# A helical minibinder against a Catonella barstar domain

The starting design was a 77-residue minibinder that laid two helices against an acidic face of its target, a barstar (barnase inhibitor) domain-containing protein from Catonella.

Target sequence: MYTKYFDLKRRAVSMEEIVIDCGEMATKAMAHSYLEGVFNLEEDSITDTDTLLEYLLSIEDSTEITFEDVDLLEINLGEYGQEILDTFEQAEQSNENIKLV

Starting design: QRRSARLIKEARERVEHYSELIAETLAALRYLYANPGAEGAEERIEELRQELRENYQGRWEAKREVHRLEARLAAQQ

Computed backbone of the complex, before any changes:
């Protein structure tokens, strides 16, 4: 049981599905903290869109990312919300492990 | 090569088309959020959010097609 469970769990961990709730990103600080939590990163790992991009490019597991309520990025964060979305789009283009769904 | 250039141009045009639709949809949502008492606003917001999601998905697919075609062309040269 343990060996079979561990093998299935290892395969499942190599396939990540991430849902980003854009309503949780009401300010820049909230956006950085929220994304750190979503990706299980340490505090202060994401301090701007450049550090976000660096992290996203480092992802080695196959990862599908869905944005819920994506309109709220621009509505809450203005131009910075578009920078965040552009960063995810840039990461998808440069890292084959990322797919925006 | 002319076929490849045409296909790339068509995919880039789809990217631009979806970008225009996204901008229009966001403007409409912005108006409704600024005018919360408008009749039917809740239902309209839900419709526009679904359209927005579909338009982003379309643009991402078009952008992926551009990259695939450009890579194929570069490999041929």
């Amino acid at each position: 049981m343990y060996t079979k469970y561990f093998d299935l769990k290892r395969r499942a961990v190599s396939m990540e599905e991430i849902v980003i709730d854009c309503g949780e990103m009401a300010t820049k600080a909230m956006a950085h903290s929220y994304l750190e939590g979503v990706f299980n990163l340490e505090e202060d790992s994401i301090t701007d869109t450049d550090t976000l991009l660096e992290y996203l490019l480092s992802i080695e597991d196959s990862t599908e990312i869905t944005f819920e309520d994506v309109d709220l990025l621009e509505i809450n964060l203005g131009e910075y919300g578009q920078e965040i979305l552009d960063t995810f789009e840039q990461a998808e283009q440069s890292n084959e492990n990322i797919k925006l769904v | 090569q002319r076929r490849s250039a045409r296909l790339i141009k068509e995919a880039r045009e789809r990217v631009e088309h979806y970008s225009e639709l996204i901008a229009e949809t966001l403007a409409a949502l912005r108006y409704l959020y600024a005018n919360p008492g408008a009749e039917g606003a809740e239902e309209r917001i839900e419709e526009l959010r679904q359209e927005l999601r579909e338009n982003y998905q379309g643009r991402w697919e078009a952008k992926r097609e551009v990259h695939r075609l450009e890579a194929r062309l570069a490999a041929q040269q």

On the binder's first helix, Leu26, Leu29, Arg30 and Tyr33 met the target around Asp71, Glu74 and Ile75. The second helix ran from Arg49, paired with target Asp69 and Asp71, past Tyr56 and Trp60, which covered hydrophobic residues, to Lys63 and Arg64, paired with target Glu89 and Glu92 respectively. All structures and changes in binding described here were computed, not measured.

Each step changed the reference, meaning the best design up to that point.

## Step 1: L29A/R30G/R53W

L29A/R30G/R53W was predicted to weaken binding greatly, and the starting design remained the reference. Binder Leu29 had rested on target Asp71 and Arg30 had formed a salt bridge with Glu74, while binder Arg53 only grazed Thr66 and Phe67. The variant could not be placed reliably. Lost positive charge, a helix-destabilizing glycine or the bulky tryptophan could each have contributed.

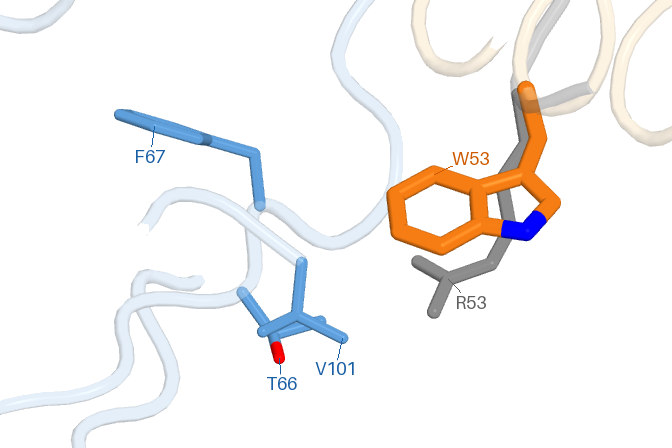
R53W overlaid on the reference, with the old side chain gray, the new one orange, and target Thr66, Phe67 and Val101 blue. These views use one predicted model apiece and draw its polar contacts as dashes; the text goes by what most predictions agree on, which may be fewer bonds.

## Step 2: W60R

With W60R the modelled interface improved, and the variant became the reference. On the second helix, Trp60 had lain against target Phe67, Leu100 and Val101 and hydrogen-bonded to Glu89. Arginine kept the Leu100 contact and formed a salt bridge with Glu89, suggesting that charge pairing outweighed the lost hydrophobic coverage.

Elsewhere, binder Tyr56 gained a hydrogen bond to target Glu74, and binder Lys63 a salt bridge with Asp86. Binder Leu26 shifted from target Asp71 to Glu74, which lost its salt bridge with binder Arg30.

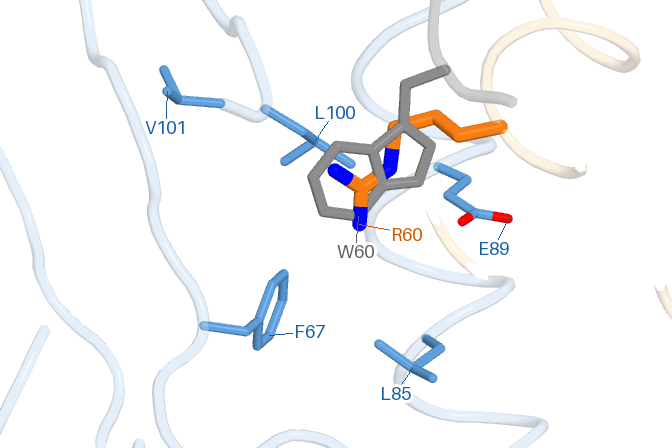
W60R beside target Phe67, Leu85, Glu89, Leu100 and Val101.

## Step 3: L26F/Y33K/R49F

The predicted effect of L26F/Y33K/R49F was strongly negative, so the changes were dropped. Binder Leu26 and Tyr33 had both touched target Ile75, and binder Arg49 had formed salt bridges with Asp69 and Asp71. No dependable binding mode emerged. Phenylalanine cannot replace that charge pairing, a plausible cause, though the first-helix changes may also have mattered.

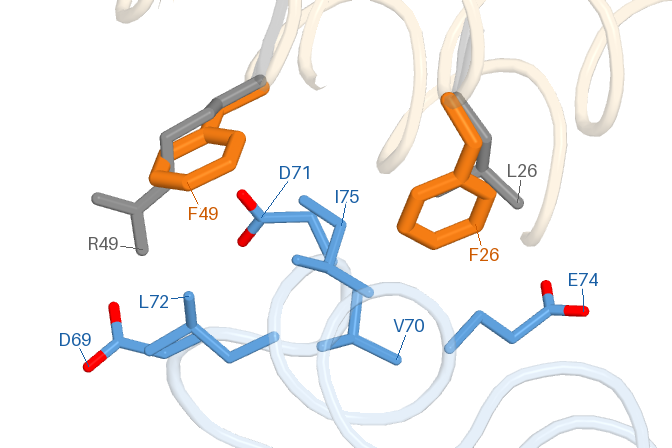
L26F and R49F overlaid on the reference, near target Asp69, Asp71, Glu74 and Ile75.

## Step 4: L29V/K63R/L73A

The L29V/K63R/L73A variant was predicted to bind much more tightly, and all three changes joined Arg60 in the reference. Binder Arg63 kept the lysine's salt bridges with target Asp86 and Glu89, though a backbone hydrogen bond with Gln93 disappeared. The shorter Val29 drew back from target Ile75, while binder Arg49 gained contact with Ile75 and Leu72. Binder position 73 made no lasting contact before or after.

Arginine's broad charged group may span the carboxylates better, or valine may have made room for Arg49, but no single change can be credited.

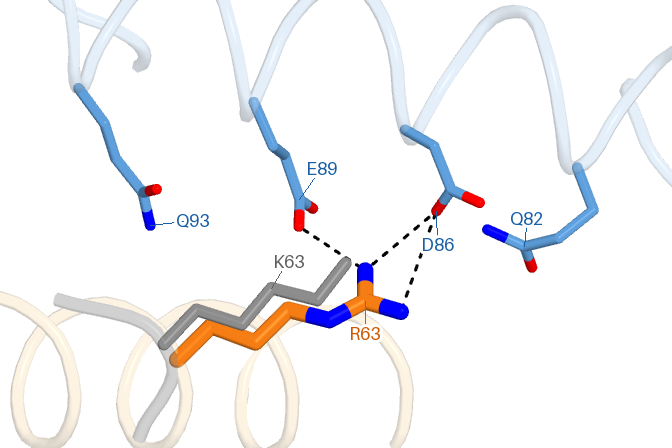
K63R beside target Gln82, Asp86, Glu89 and Gln93.

## Step 5: R59Q

R59Q made the modelled interface deteriorate sharply and was not kept. Binder Arg59 had hydrogen-bonded to target Gln82, whereas glutamine found no stable partner. Binder Arg60 also lost its packing against target Glu89. Glutamine can form hydrogen bonds, but it probably lacked the reach or the charge suited to this acidic surface.

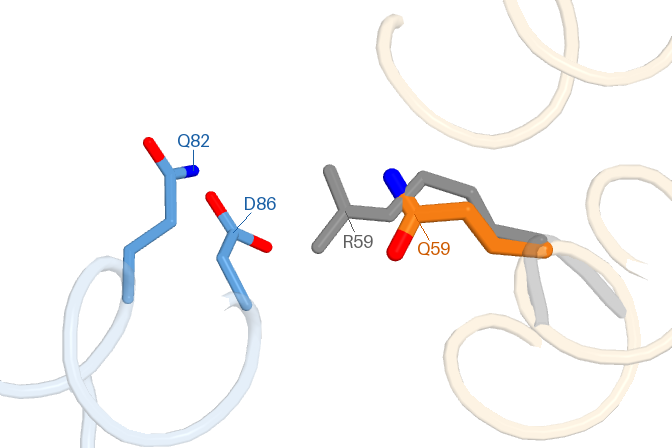
R59Q beside target Gln82 and Asp86.

## Step 6: L69E

L69E left predicted binding essentially unchanged, and the reference kept its leucine. Neither side chain at this second-helix position made persistent contact with the target, which probably explains why an added negative charge was tolerated.

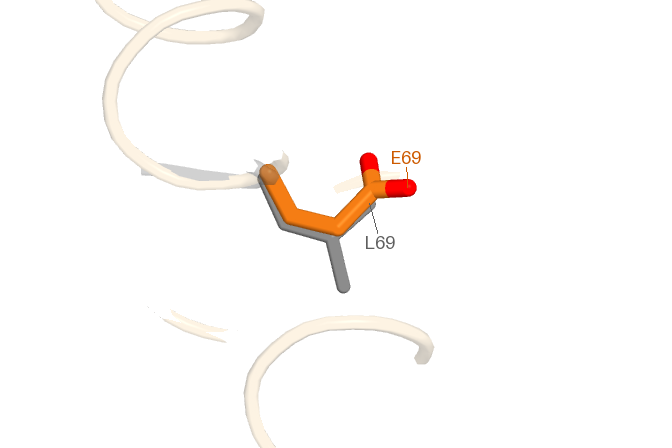
L69E, with no target residue near enough to be drawn.

## Step 7: R60V

R60V was predicted to weaken binding severely and was discarded. Binder Arg60 had paired with target Glu89 while leaning on Leu100; with valine, the binder's position became uncertain. A short, branched side chain offers neither the charge nor the reach of arginine, and is also less suited to a helix.

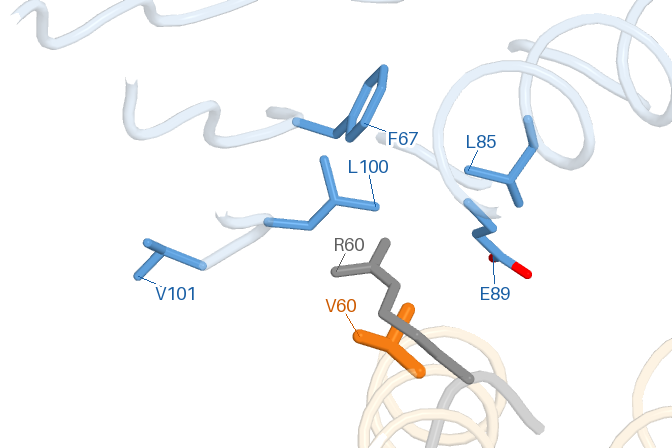
R60V facing target Phe67, Leu85, Glu89, Leu100 and Val101.

## Step 8: L26Y/R60Y/H67S

L26Y/R60Y/H67S had a large negative predicted effect, and the reference stood. Binder Leu26 had contacted target Glu74 and Ile75, binder Arg60 had paired with Glu89, and binder His67 had rested on Gln93. The variant had no well-defined placement. Losing the Glu89 salt bridge would fit step 7, although the larger residue at 26 and smaller one at 67 were not tested separately.

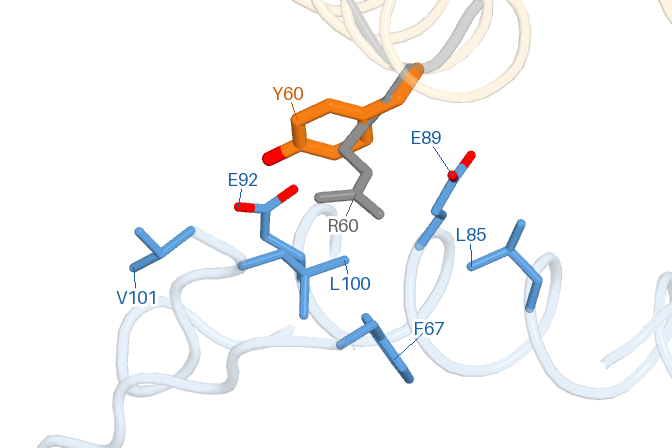
R60Y overlaid on the reference, near target Phe67, Glu89, Glu92 and Leu100.

## Step 9: I22D/Y56F/R60L

Under I22D/Y56F/R60L the modelled interface deteriorated greatly, and nothing was carried forward. Binder Ile22 had only brushed target Glu74, and aspartate put a like charge beside it. Binder Phe56 lay against target Phe67, Val70, Leu85 and Glu89 but lacked the hydroxyl that had bonded to Glu74. Binder Leu60 kept the Leu100 contact without the Glu89 salt bridge.

Binder Arg59 switched from target Gln82 to Glu89, while binder Arg30 and Arg49 lost their bonds to the Glu74 backbone and Asp69 respectively. Hydrophobic contact apparently could not offset the repulsion and lost polar bonds.

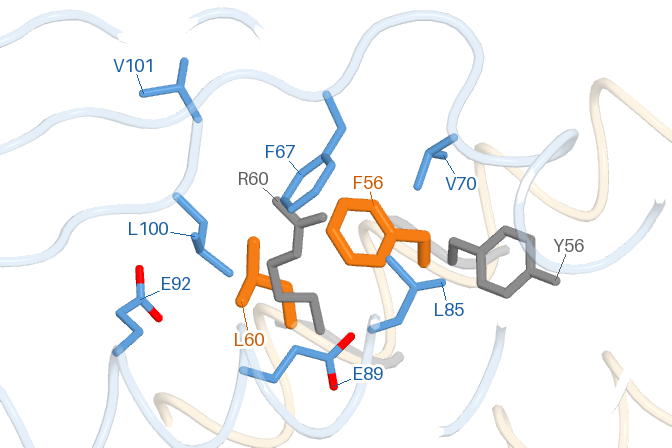
Y56F and R60L among target Phe67, Val70, Leu85, Glu89 and Leu100.

## Step 10: Y56F/R59E/R64L

The Y56F/R59E/R64L variant was predicted to bind far more weakly and was set aside. It removed the binder groups that had bonded to target Glu74 and Gln82, along with Arg64, which had paired with target Glu92 and hydrogen-bonded to the Leu100 backbone. No reliable complex was obtained. Glutamate at binder position 59 may also have been repelled by nearby target Asp86.

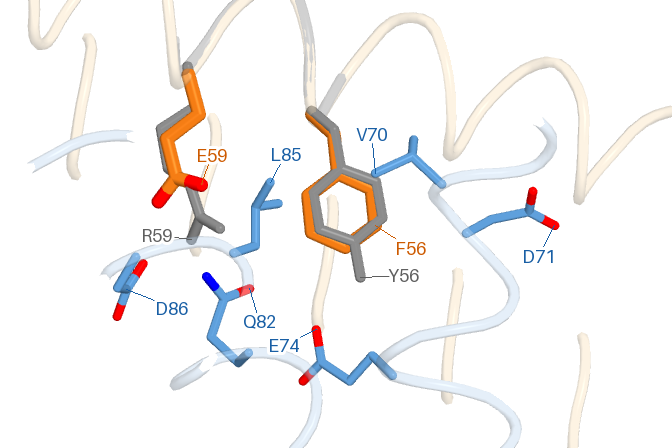
Y56F and R59E overlaid on the reference, near target Glu74, Gln82, Leu85 and Asp86.

## Step 11: I22L/R53L/R59K

For I22L/R53L/R59K the predicted effect was heavily negative, leaving the reference as it was. Binder Arg53, marginal in the starting design, by now lay against target Val70 and formed a salt bridge with Asp71, which leucine cannot make. Lysine preserved the charge at 59, but perhaps not the geometry for bonding to target Gln82. Binder Ile22 had scarcely met the target. The variant's placement was too uncertain to show which contacts survived.

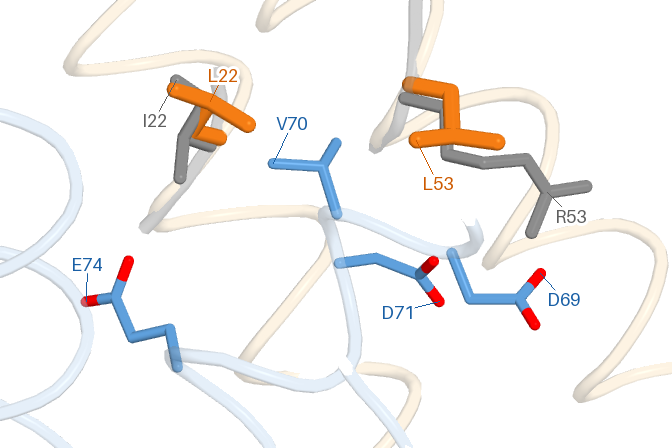
R53L and I22L overlaid on the reference, near target Asp69, Val70, Asp71 and Glu74.

## Step 12: R49K

R49K was predicted to weaken binding greatly, so arginine stayed. Binder Arg49 had bridged target Asp69 and Asp71 while lying along Leu72 and Ile75. With lysine, no convincing arrangement was found. Since the charge was preserved, the position seems to depend on arginine's length and its flat guanidinium group, which donates hydrogen bonds in several directions.

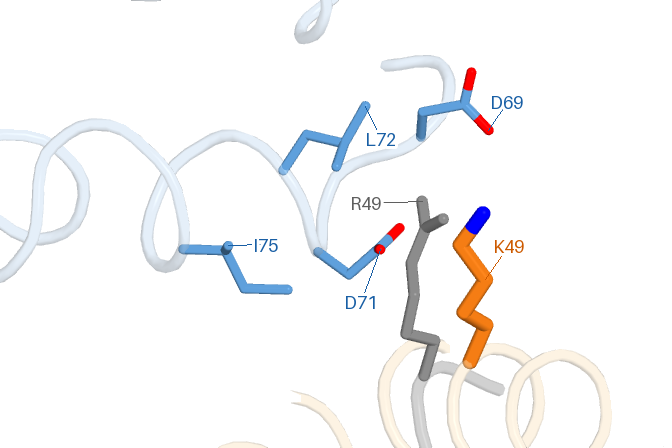
R49K beside target Asp69, Asp71, Leu72 and Ile75.

## Step 13: R59Y/R60Y/H67M

R59Y/R60Y/H67M brought a steep deterioration of the modelled interface and was not adopted. The replaced binder residues had engaged target Gln82, Glu89 and Gln93 respectively, and the variant settled into no clear position. As steps 5 and 7 suggested, neutral side chains seem poor substitutes for these arginines, though methionine's share is unknown.

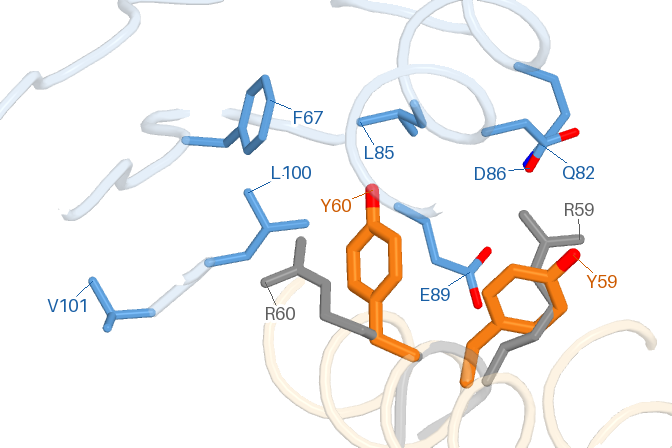
R59Y and R60Y near target Gln82, Asp86, Glu89 and Leu100.

## Step 14: R63D

With R63D, the binder was predicted to bind much more weakly, and the change was dropped. Binder Arg63 had formed salt bridges with target Asp86 and Glu89. The variant could not be positioned with confidence, but a short acidic side chain facing those carboxylates would be expected to turn attraction into repulsion.

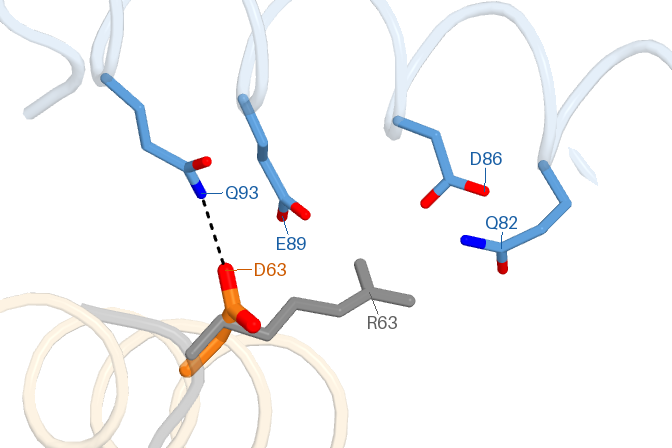
R63D facing target Gln82, Asp86, Glu89 and Gln93.

## Step 15: R49N

The predicted effect of R49N was strongly negative, and the reference was unchanged. Asparagine is neutral and probably too short to reproduce binder Arg49's hold on target Asp69, Asp71, Leu72 and Ile75, and it gave no trustworthy complex. Together with step 12, this suggests that neither charge nor hydrogen bonding suffices without arginine's shape.

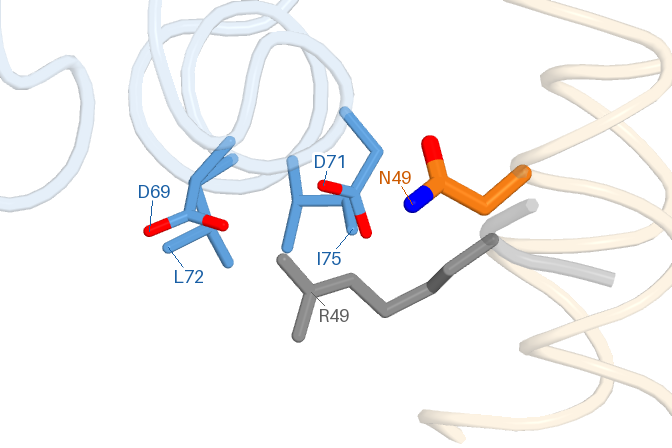
R49N beside target Asp69, Asp71, Leu72 and Ile75.

## Step 16: L52V/Y56L/R63I

L52V/Y56L/R63I was predicted to weaken binding drastically and was discarded. Binder Leu52 had touched target Asp71, binder Tyr56 had covered Val70 and Leu85 and bonded to Glu74, and binder Arg63 had paired with Asp86 and Glu89. The new binding mode was unresolved. Smaller aliphatic residues probably sacrificed both packing and polar bonds along the second helix.

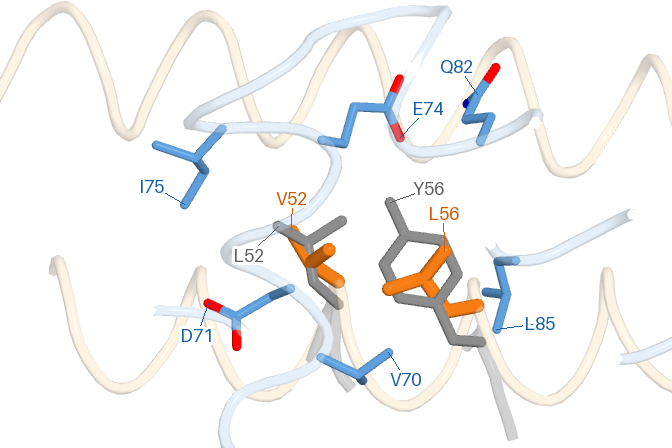
L52V and Y56L near target Val70, Asp71, Glu74 and Leu85.

## Step 17: I22V/R30E/Y33D

After I22V/R30E/Y33D the modelled interface deteriorated badly, so the reference held. Binder Arg30 had hydrogen-bonded to the backbone of target Glu74, while binder Ile22 and Tyr33 only skimmed Glu74 and Ile75. No secure placement remained. Making the first helix more acidic plausibly repelled this acidic region, even where direct contact had been light.

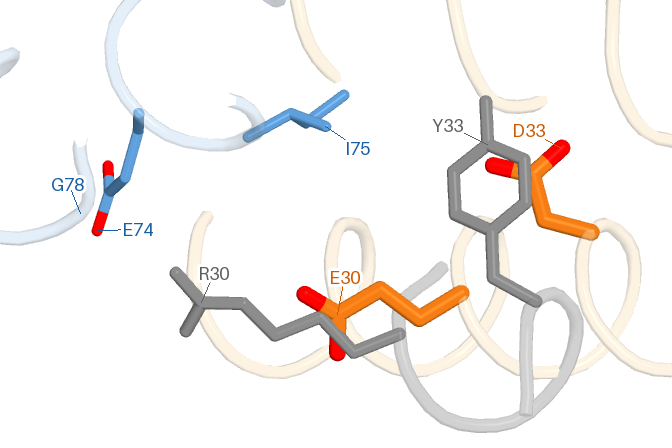
R30E and Y33D near target Glu74, Ile75 and Gly78.

## Step 18: R60W

R60W, which restored the starting residue, had a large negative predicted effect and was not kept. It removed binder Arg60's salt bridge with target Glu89 and left the complex poorly defined. The direction agreed with step 2, but tryptophan had found a place in the starting design. The contacts do not explain why it cost more alongside the changes from step 4.

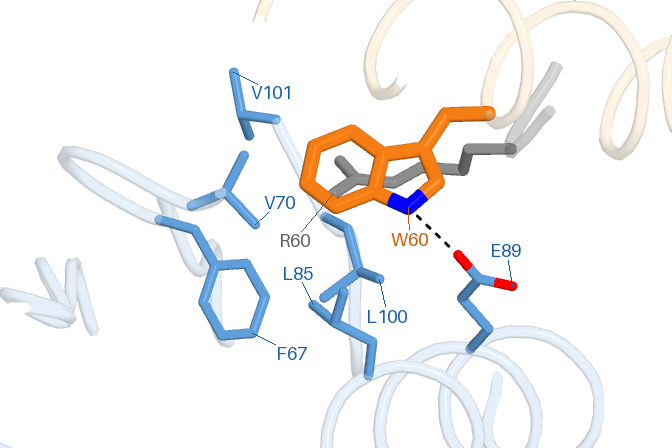
R60W among target Phe67, Val70, Leu85, Glu89, Leu100 and Val101.

## Step 19: Y56A

The Y56A variant was predicted to bind far more weakly, and tyrosine was retained. Binder Tyr56 had lain across target Val70, Asp71 and Leu85 and hydrogen-bonded to Glu74. Alanine has neither ring nor hydroxyl and gave no reliable placement, probably because it left a gap in the middle of the interface.

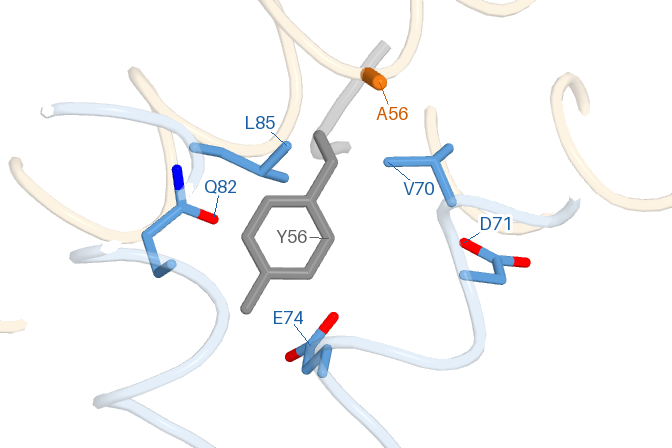
Y56A beside target Val70, Asp71, Glu74, Gln82 and Leu85.

## The final design

The best design came from step 4. It carried L29V/W60R/K63R/L73A and was predicted to bind much more tightly than the start, with a confidently modelled interface.

Final sequence: QRRSARLIKEARERVEHYSELIAETLAAVRYLYANPGAEGAEERIEELRQELRENYQGRREARREVHRLEARAAAQQ

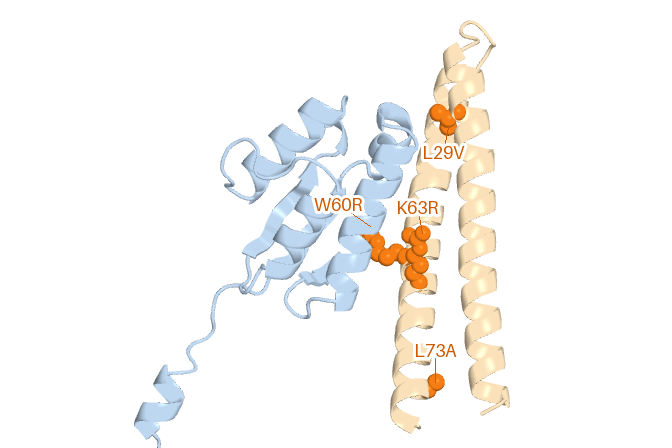
The final complex, with the target pale blue, the binder pale orange and side chains that differ from the start as orange spheres.

## What this target wants from a binder

The predictions favored a helix presenting arginines to the target's acidic surface, with a tyrosine at its center. Single changes supported binder Arg49 against target Asp69 and Asp71, where even lysine fell short, binder Arg59 against Gln82, and binder Arg60 against Glu89 and Leu100. Binder position 63 favored a positive side chain facing Asp86 and Glu89, though arginine's advantage over lysine was never isolated. Position 56 favored a large ring over target Val70 and Leu85; its hydroxyl may matter too, but phenylalanine was tried only in combinations.

Binder Arg53, Arg64 and Arg30 added polar bonds to target Asp71, Glu92 and the Glu74 backbone, and binder Leu26, Leu52 and His67 added packing, although all were changed only in groups. The predictions argued against acidic residues on the binding face, shrinking the central tyrosine, and trading interface arginines for hydrophobic or aromatic side chains. The only added negative charge that was tolerated lay away from the interface.